Mutating a minibinder against a Peronosporaceae rhodanese domain-containing protein

The target is a rhodanese domain-containing protein from Peronosporaceae, or possibly one domain of it.

Target sequence: MPTPEELLAVERISAEDLAAALRSDAEHPVVVDVRNEDYELLGHIVDAEHLPSATFKEDADVDALVAKFGSKQNIVFHCGHSNTRGPTCALRFIERAEAAGVKTHVRVLAGGFADFAEKFSGSTDLVTPPSKPTDAE

Starting binder sequence: SERLIRMIERFTGVGNVDPDTFLETVRILIHFLRRQGLRRAARLAEKMGRKAERASHLPRRARKRREEEILREFLRELRR

All structures and binding effects described here come from computation, not measurement.

1. The binder mutations are T21M and T25F. In the starting design, our baseline, loop residue T21 rests against target R85, and T25 in helix 2 hydrogen bonds to target T84. The predicted call is much worse. The variant finds no reliable binding position, perhaps because bulky nonpolar side chains suit this polar target loop poorly.

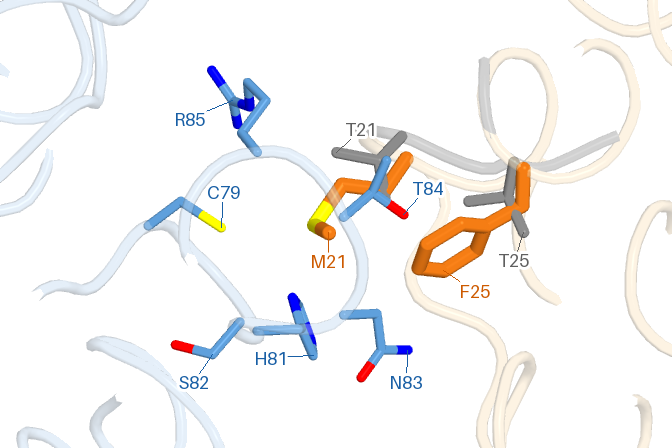
T21M and T25F overlaid on the baseline pose, with old side chains gray, new ones orange, and target residues, including T84 and R85, blue. These views use one predicted model apiece and draw its polar contacts as dashes; the discussion ignores those that don't recur across predictions.

2. T25N and F32L both alter helix 2, where T25 bonds to target T84 and F32 lies against target T3 and P4. Should the binder carry this pair, its predicted affinity falls sharply. No dependable complex emerges. Asparagine may miss threonine's bonding geometry, or leucine may cover less surface than the ring.

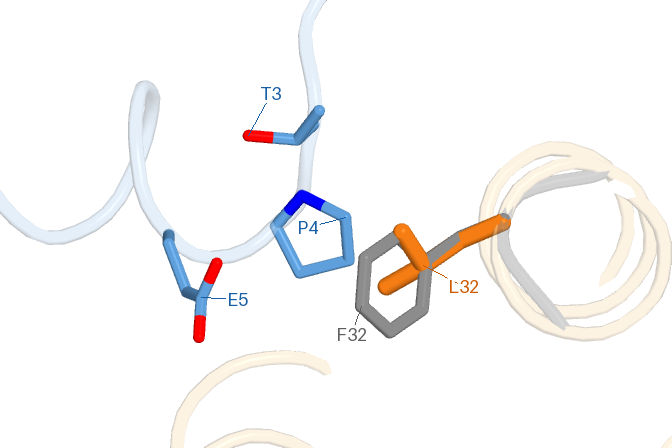
F32L overlaid on the baseline pose, beside target T3, P4 and E5.

3. R10G removes a helix 1 side chain that touches target L8, while R60Y replaces a helix 4 residue with no lasting target contact. This variant shows a large loss in computed affinity. Its placement is uncertain, but glycine plausibly both gives up packing and loosens the helix.

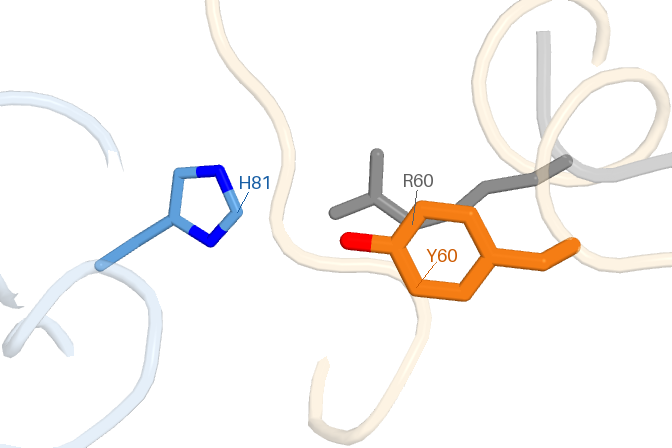
R60Y, shown with target H81.

4. T12F changes a helix 1 residue without a steady partner, and T21D changes the loop residue resting on target R85. Together they greatly improve predicted binding, and both enter the baseline. D21 forms a salt bridge with target R85, hydrogen bonds to its backbone, and fits against T84 and R85. F12 makes a backbone hydrogen bond to target N83, and binder D18 gains a bond to the backbone of target H81. A carboxylate is a natural partner for arginine, though either mutation could contribute to the gain.

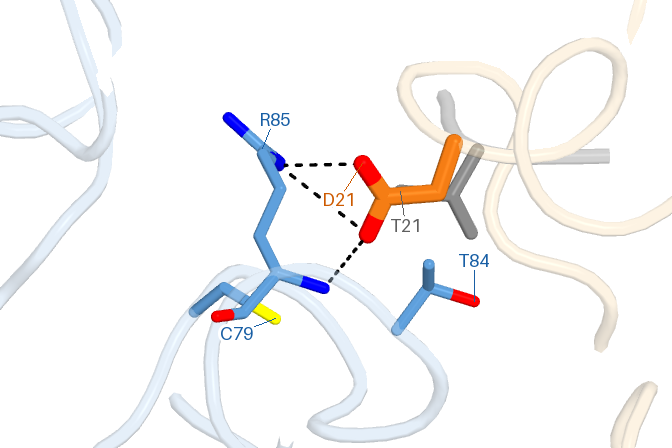
T21D beside target C79, T84 and R85.

5. G13N replaces a loop glycine that grazes target N83, and D21W replaces the aspartate paired with target R85. The predicted direction for binding is downward. W21 spreads over target S53, T84, R85 and T88, while N13 bonds to target H81 and binder D18 loses its hold there. The added packing apparently cannot repay the lost salt bridge and displaced hydrogen bonds.

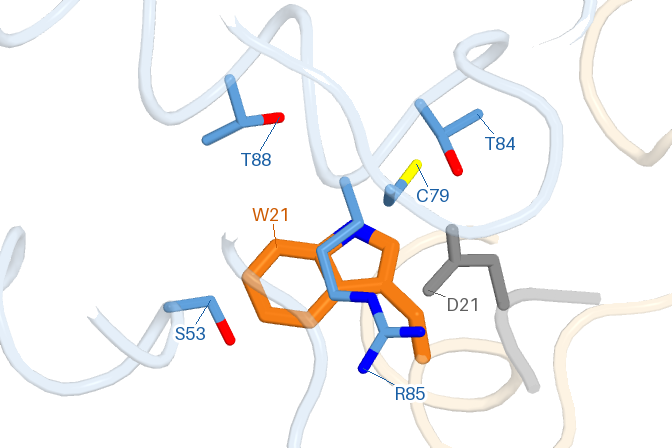
D21W among target S53, T84, R85 and T88.

6. D21L changes the same partner of target R85, and R61H changes a helix 4 residue with no stable contact. As a result, modelled affinity decreases steeply. No convincing bound arrangement appears. Leucine is close to aspartate in size but offers neither charge nor side-chain hydrogen bonds, which is the likelier cause.

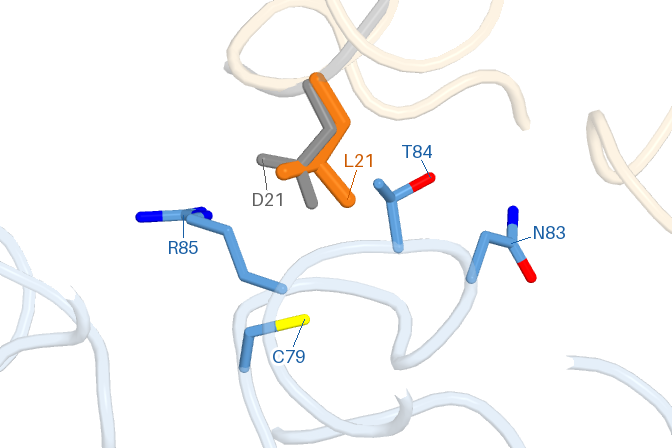
D21L superimposed on the baseline pose, near target N83, T84 and R85.

7. D18P replaces the loop residue that bonds to and leans on target H81, while R61K revisits the helix 4 position lacking a partner. The computed verdict is far worse. P18 only brushes target H81 and N83, K61 stays unengaged, and binder D21 loses its bond to the R85 backbone. Proline cannot supply aspartate's hydrogen bonds and may also reshape the loop.

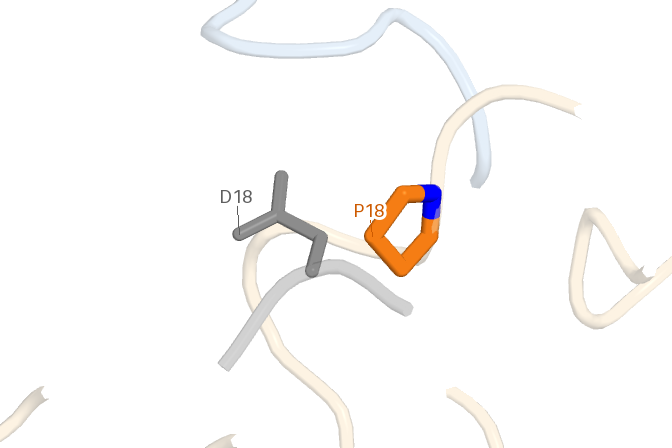
D18P with the old binder laid onto the new pose, and no target residue close enough to draw.

8. V17T alters a loop residue that skims target H81, and D21Q swaps the acid facing target R85 for a neutral amide. With these mutations, affinity is expected to fall a long way. Q21 hydrogen bonds to the backbone of target T84 and R85 but forms no salt bridge, and T17 has no steady contact. This suggests that charge matters at position 21, although V17T may share the blame.

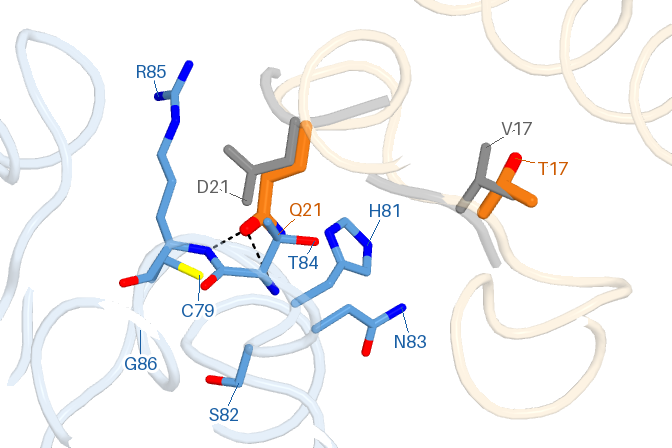
D21Q and V17T along the target loop containing H81, N83, T84 and R85.

9. V14N changes a loop residue with no regular contact, and T25S trims a methyl group from the residue bonded to target T84. The variant shows a gain in predicted affinity and becomes the baseline. S25 keeps the T84 bond, and N14 still has no partner. Elsewhere, binder N16 gains a backbone hydrogen bond to target N83, D21 bonds to the backbone of target T84, and I28 reaches target P2. Either mutation may let its neighbours settle closer.

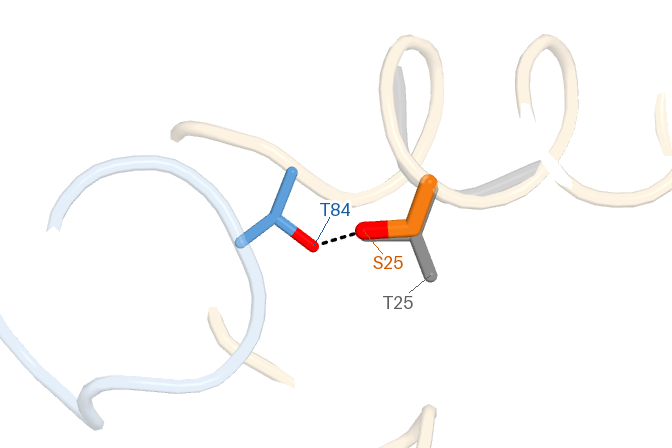
T25S next to target T84.

10. F11I replaces the helix 1 ring lying on target P4 and L7. D18K reverses the charge of a residue that bonds to target H81 and, in this baseline, forms a salt bridge with R85. The pair severely weakens predicted binding, and no trustworthy pose remains. Lysine may be repelled by R85, and isoleucine may fit the hydrophobic patch less well.

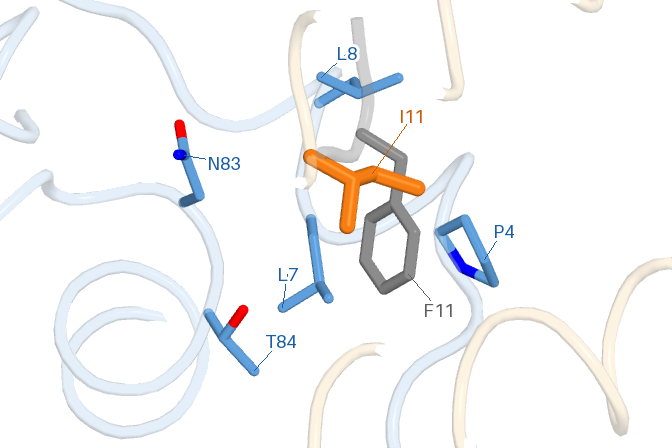
F11I with target P4, L7, L8, N83 and T84.

11. M7W enlarges a helix 1 residue touching target P4, E5 and L8, while I28T shrinks a helix 2 residue touching target M1, P2 and P4. Computed binding heads sharply downward. W7 keeps the same partners, but T28 no longer reaches P2. Threonine may be too small and polar for this surface, or tryptophan too bulky.

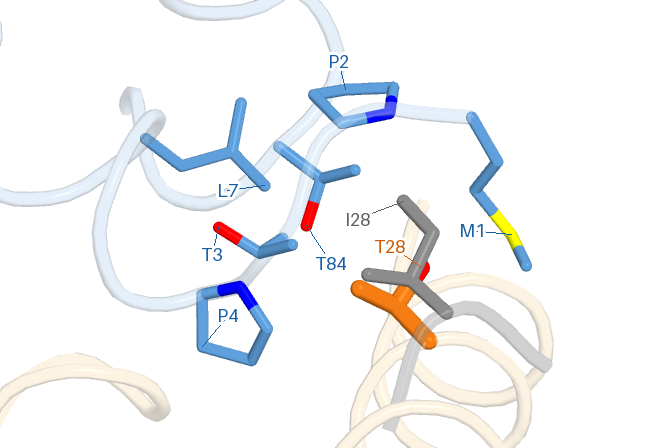
I28T near target M1, P2 and P4.

12. F11Y adds a hydroxyl to the ring on target P4 and L7, and D21E lengthens the acid engaging target T84 and R85. After these mutations, predicted affinity roughly holds, and the baseline stays as it is. Y11 touches only P4, while E21 preserves the salt bridge and the bonds to the target backbone. Position 21 seems to tolerate extra length when the charge remains.

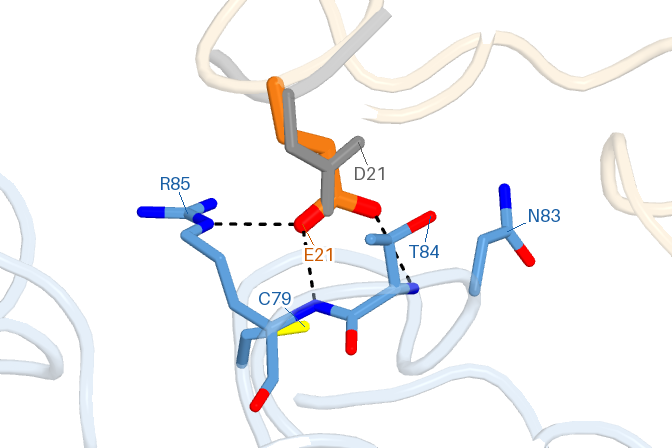
D21E beside target N83, T84 and R85.

13. M7T shortens the side chain spanning target P4, E5 and L8, and L29F enlarges a helix 2 residue at the fringe of target P4. The prediction comes out much worse. T7 scarcely reaches E5 and L8, and F29 gains nothing. Binder N16 and I28 also let go of target N83 and P2, respectively. Losing methionine's long nonpolar chain is a likely cause.

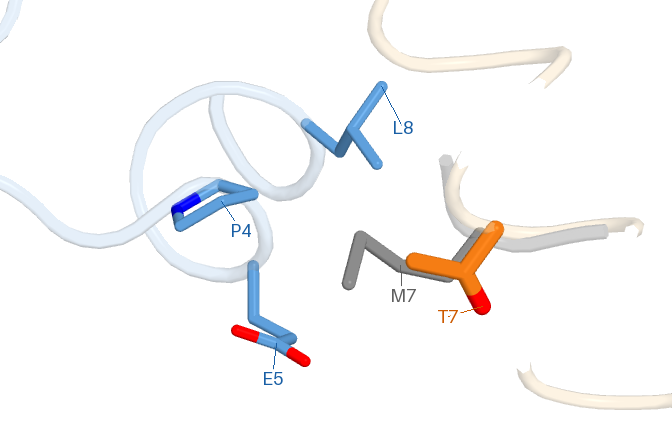
M7T facing target P4, E5 and L8.

14. R10Y and F12L both sit in helix 1, where R10 rests on target L8 and F12 now only grazes target N83. Should the binder carry both, its modelled affinity drops steeply. The new residues keep much the same contacts, so these explain little. A small shift of the binder may be involved, since N16 and I28 again lose target N83 and P2.

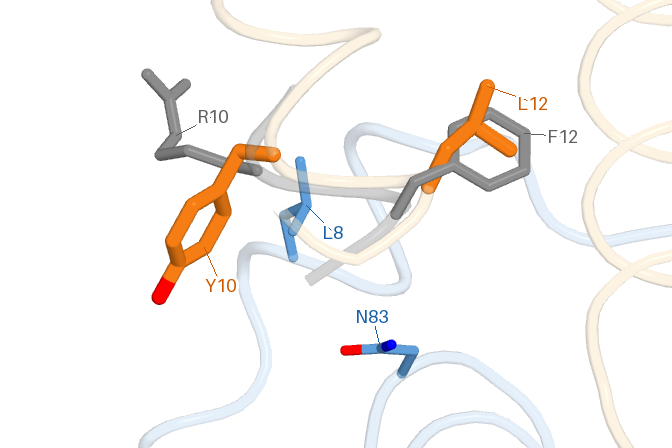
R10Y and F12L with target L8 and N83.

15. R6E reverses a helix 1 charge with no steady target partner, and S25I replaces the serine bonded to target T84. The variant registers a large loss in predicted affinity. E6 remains unengaged, and I25 presses against target N83 and T84 without a hydrogen bond. Binder N16 and D18 lose their bonds to target N83 and H81, suggesting that bulk at position 25 disturbs the wider polar network.

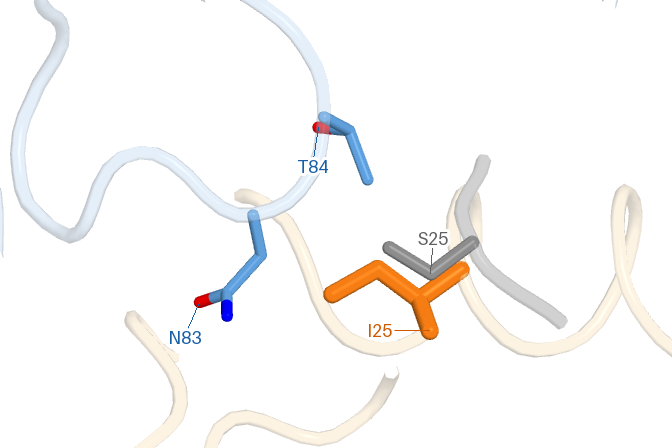
S25I beside target N83 and T84.

16. R10W and F11I change neighbours that cover target L8 and target P4 and L7, respectively. They greatly weaken computed binding. W10 reaches target L7, L8, R12 and N83, with a backbone hydrogen bond to N83, but I11 retains only P4. Binder N16, D18 and D21 all lose hydrogen bonding, so the tryptophan's wider footprint may come at the loop's expense.

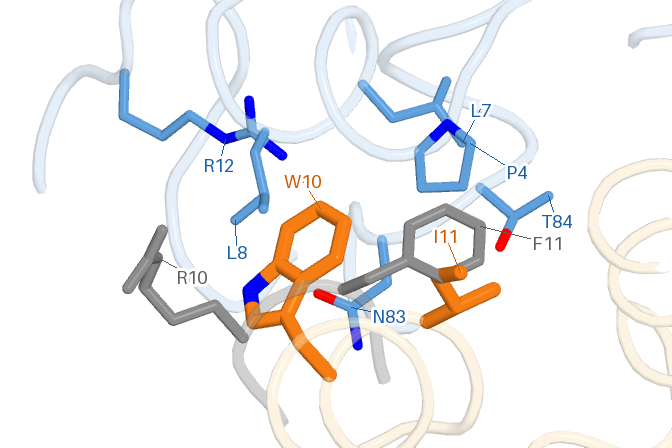
R10W and F11I among target P4, L7, L8, R12 and N83.

17. R10V shortens the residue on target L8, and N16H replaces the loop residue with a backbone bond to target N83. The expected direction for binding is downward. V10 hardly meets L8, and H16 only skims target H81 and N83. Reduced packing and the missing bond could each contribute.

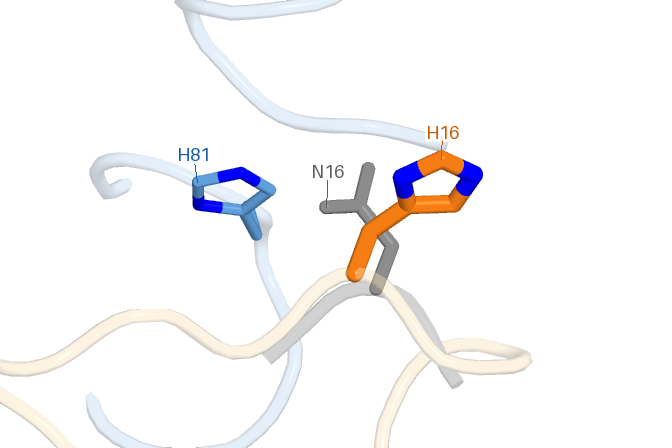
N16H near target H81.

18. M7Y puts a ring where methionine meets target P4, E5 and L8, and D21E again extends the acid at target T84 and R85. As a result, predicted affinity decreases greatly. Both residues keep their partners, and Y7 and E21 add bonds to the backbones of target E5 and N83, respectively. Binder I28 loses target P2, but the contacts hardly explain so large a drop. Because E21 is tolerated in variant 12, suspicion falls on Y7.

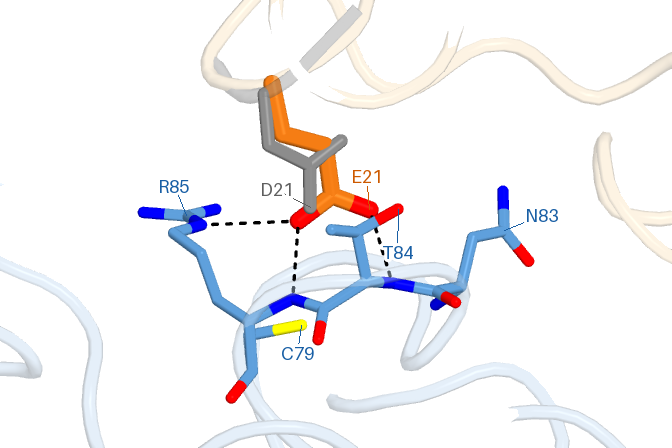
D21E with target C79, N83, T84 and R85.

The best design overall is variant 9, which carries T12F, V14N, T21D and T25S and is predicted to bind far better than the start, with a confidently modelled interface.

Final binder sequence: SERLIRMIERFFGNGNVDPDDFLESVRILIHFLRRQGLRRAARLAEKMGRKAERASHLPRRARKRREEEILREFLRELRR

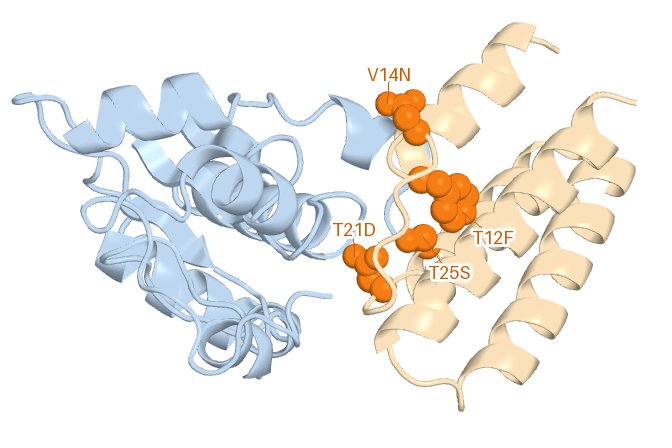
The whole final complex, with the target pale blue, the binder pale orange, and side chains that differ from the start as orange spheres.

Opposite the target's polar stretch from H81 to R85, the predictions favor acids and small hydrogen-bonding groups. Binder D18 engages H81, and D18, D20 and D21 all pair with R85, with glutamate apparently acceptable at position 21. A small hydroxyl side chain at binder position 25 suits target T84, and N16 supplies a backbone bond to target N83. Binder R60 forms a salt bridge with target D38, which also lies close to the like charge of D20.

Against the target's first residues, M1 to L8, the predictions favor keeping the nonpolar binder residues M7, F11, I28 and F32, along with the long side chain of R10. They disfavor removing the acid at 18 or 21, adding bulk at 25, and either shortening M7 or replacing it with a large ring. Because the mutations come in pairs, these preferences are inferences. Across them, extra contacts tend not to help predicted binding when they cost the loop its salt bridge or hydrogen bonds.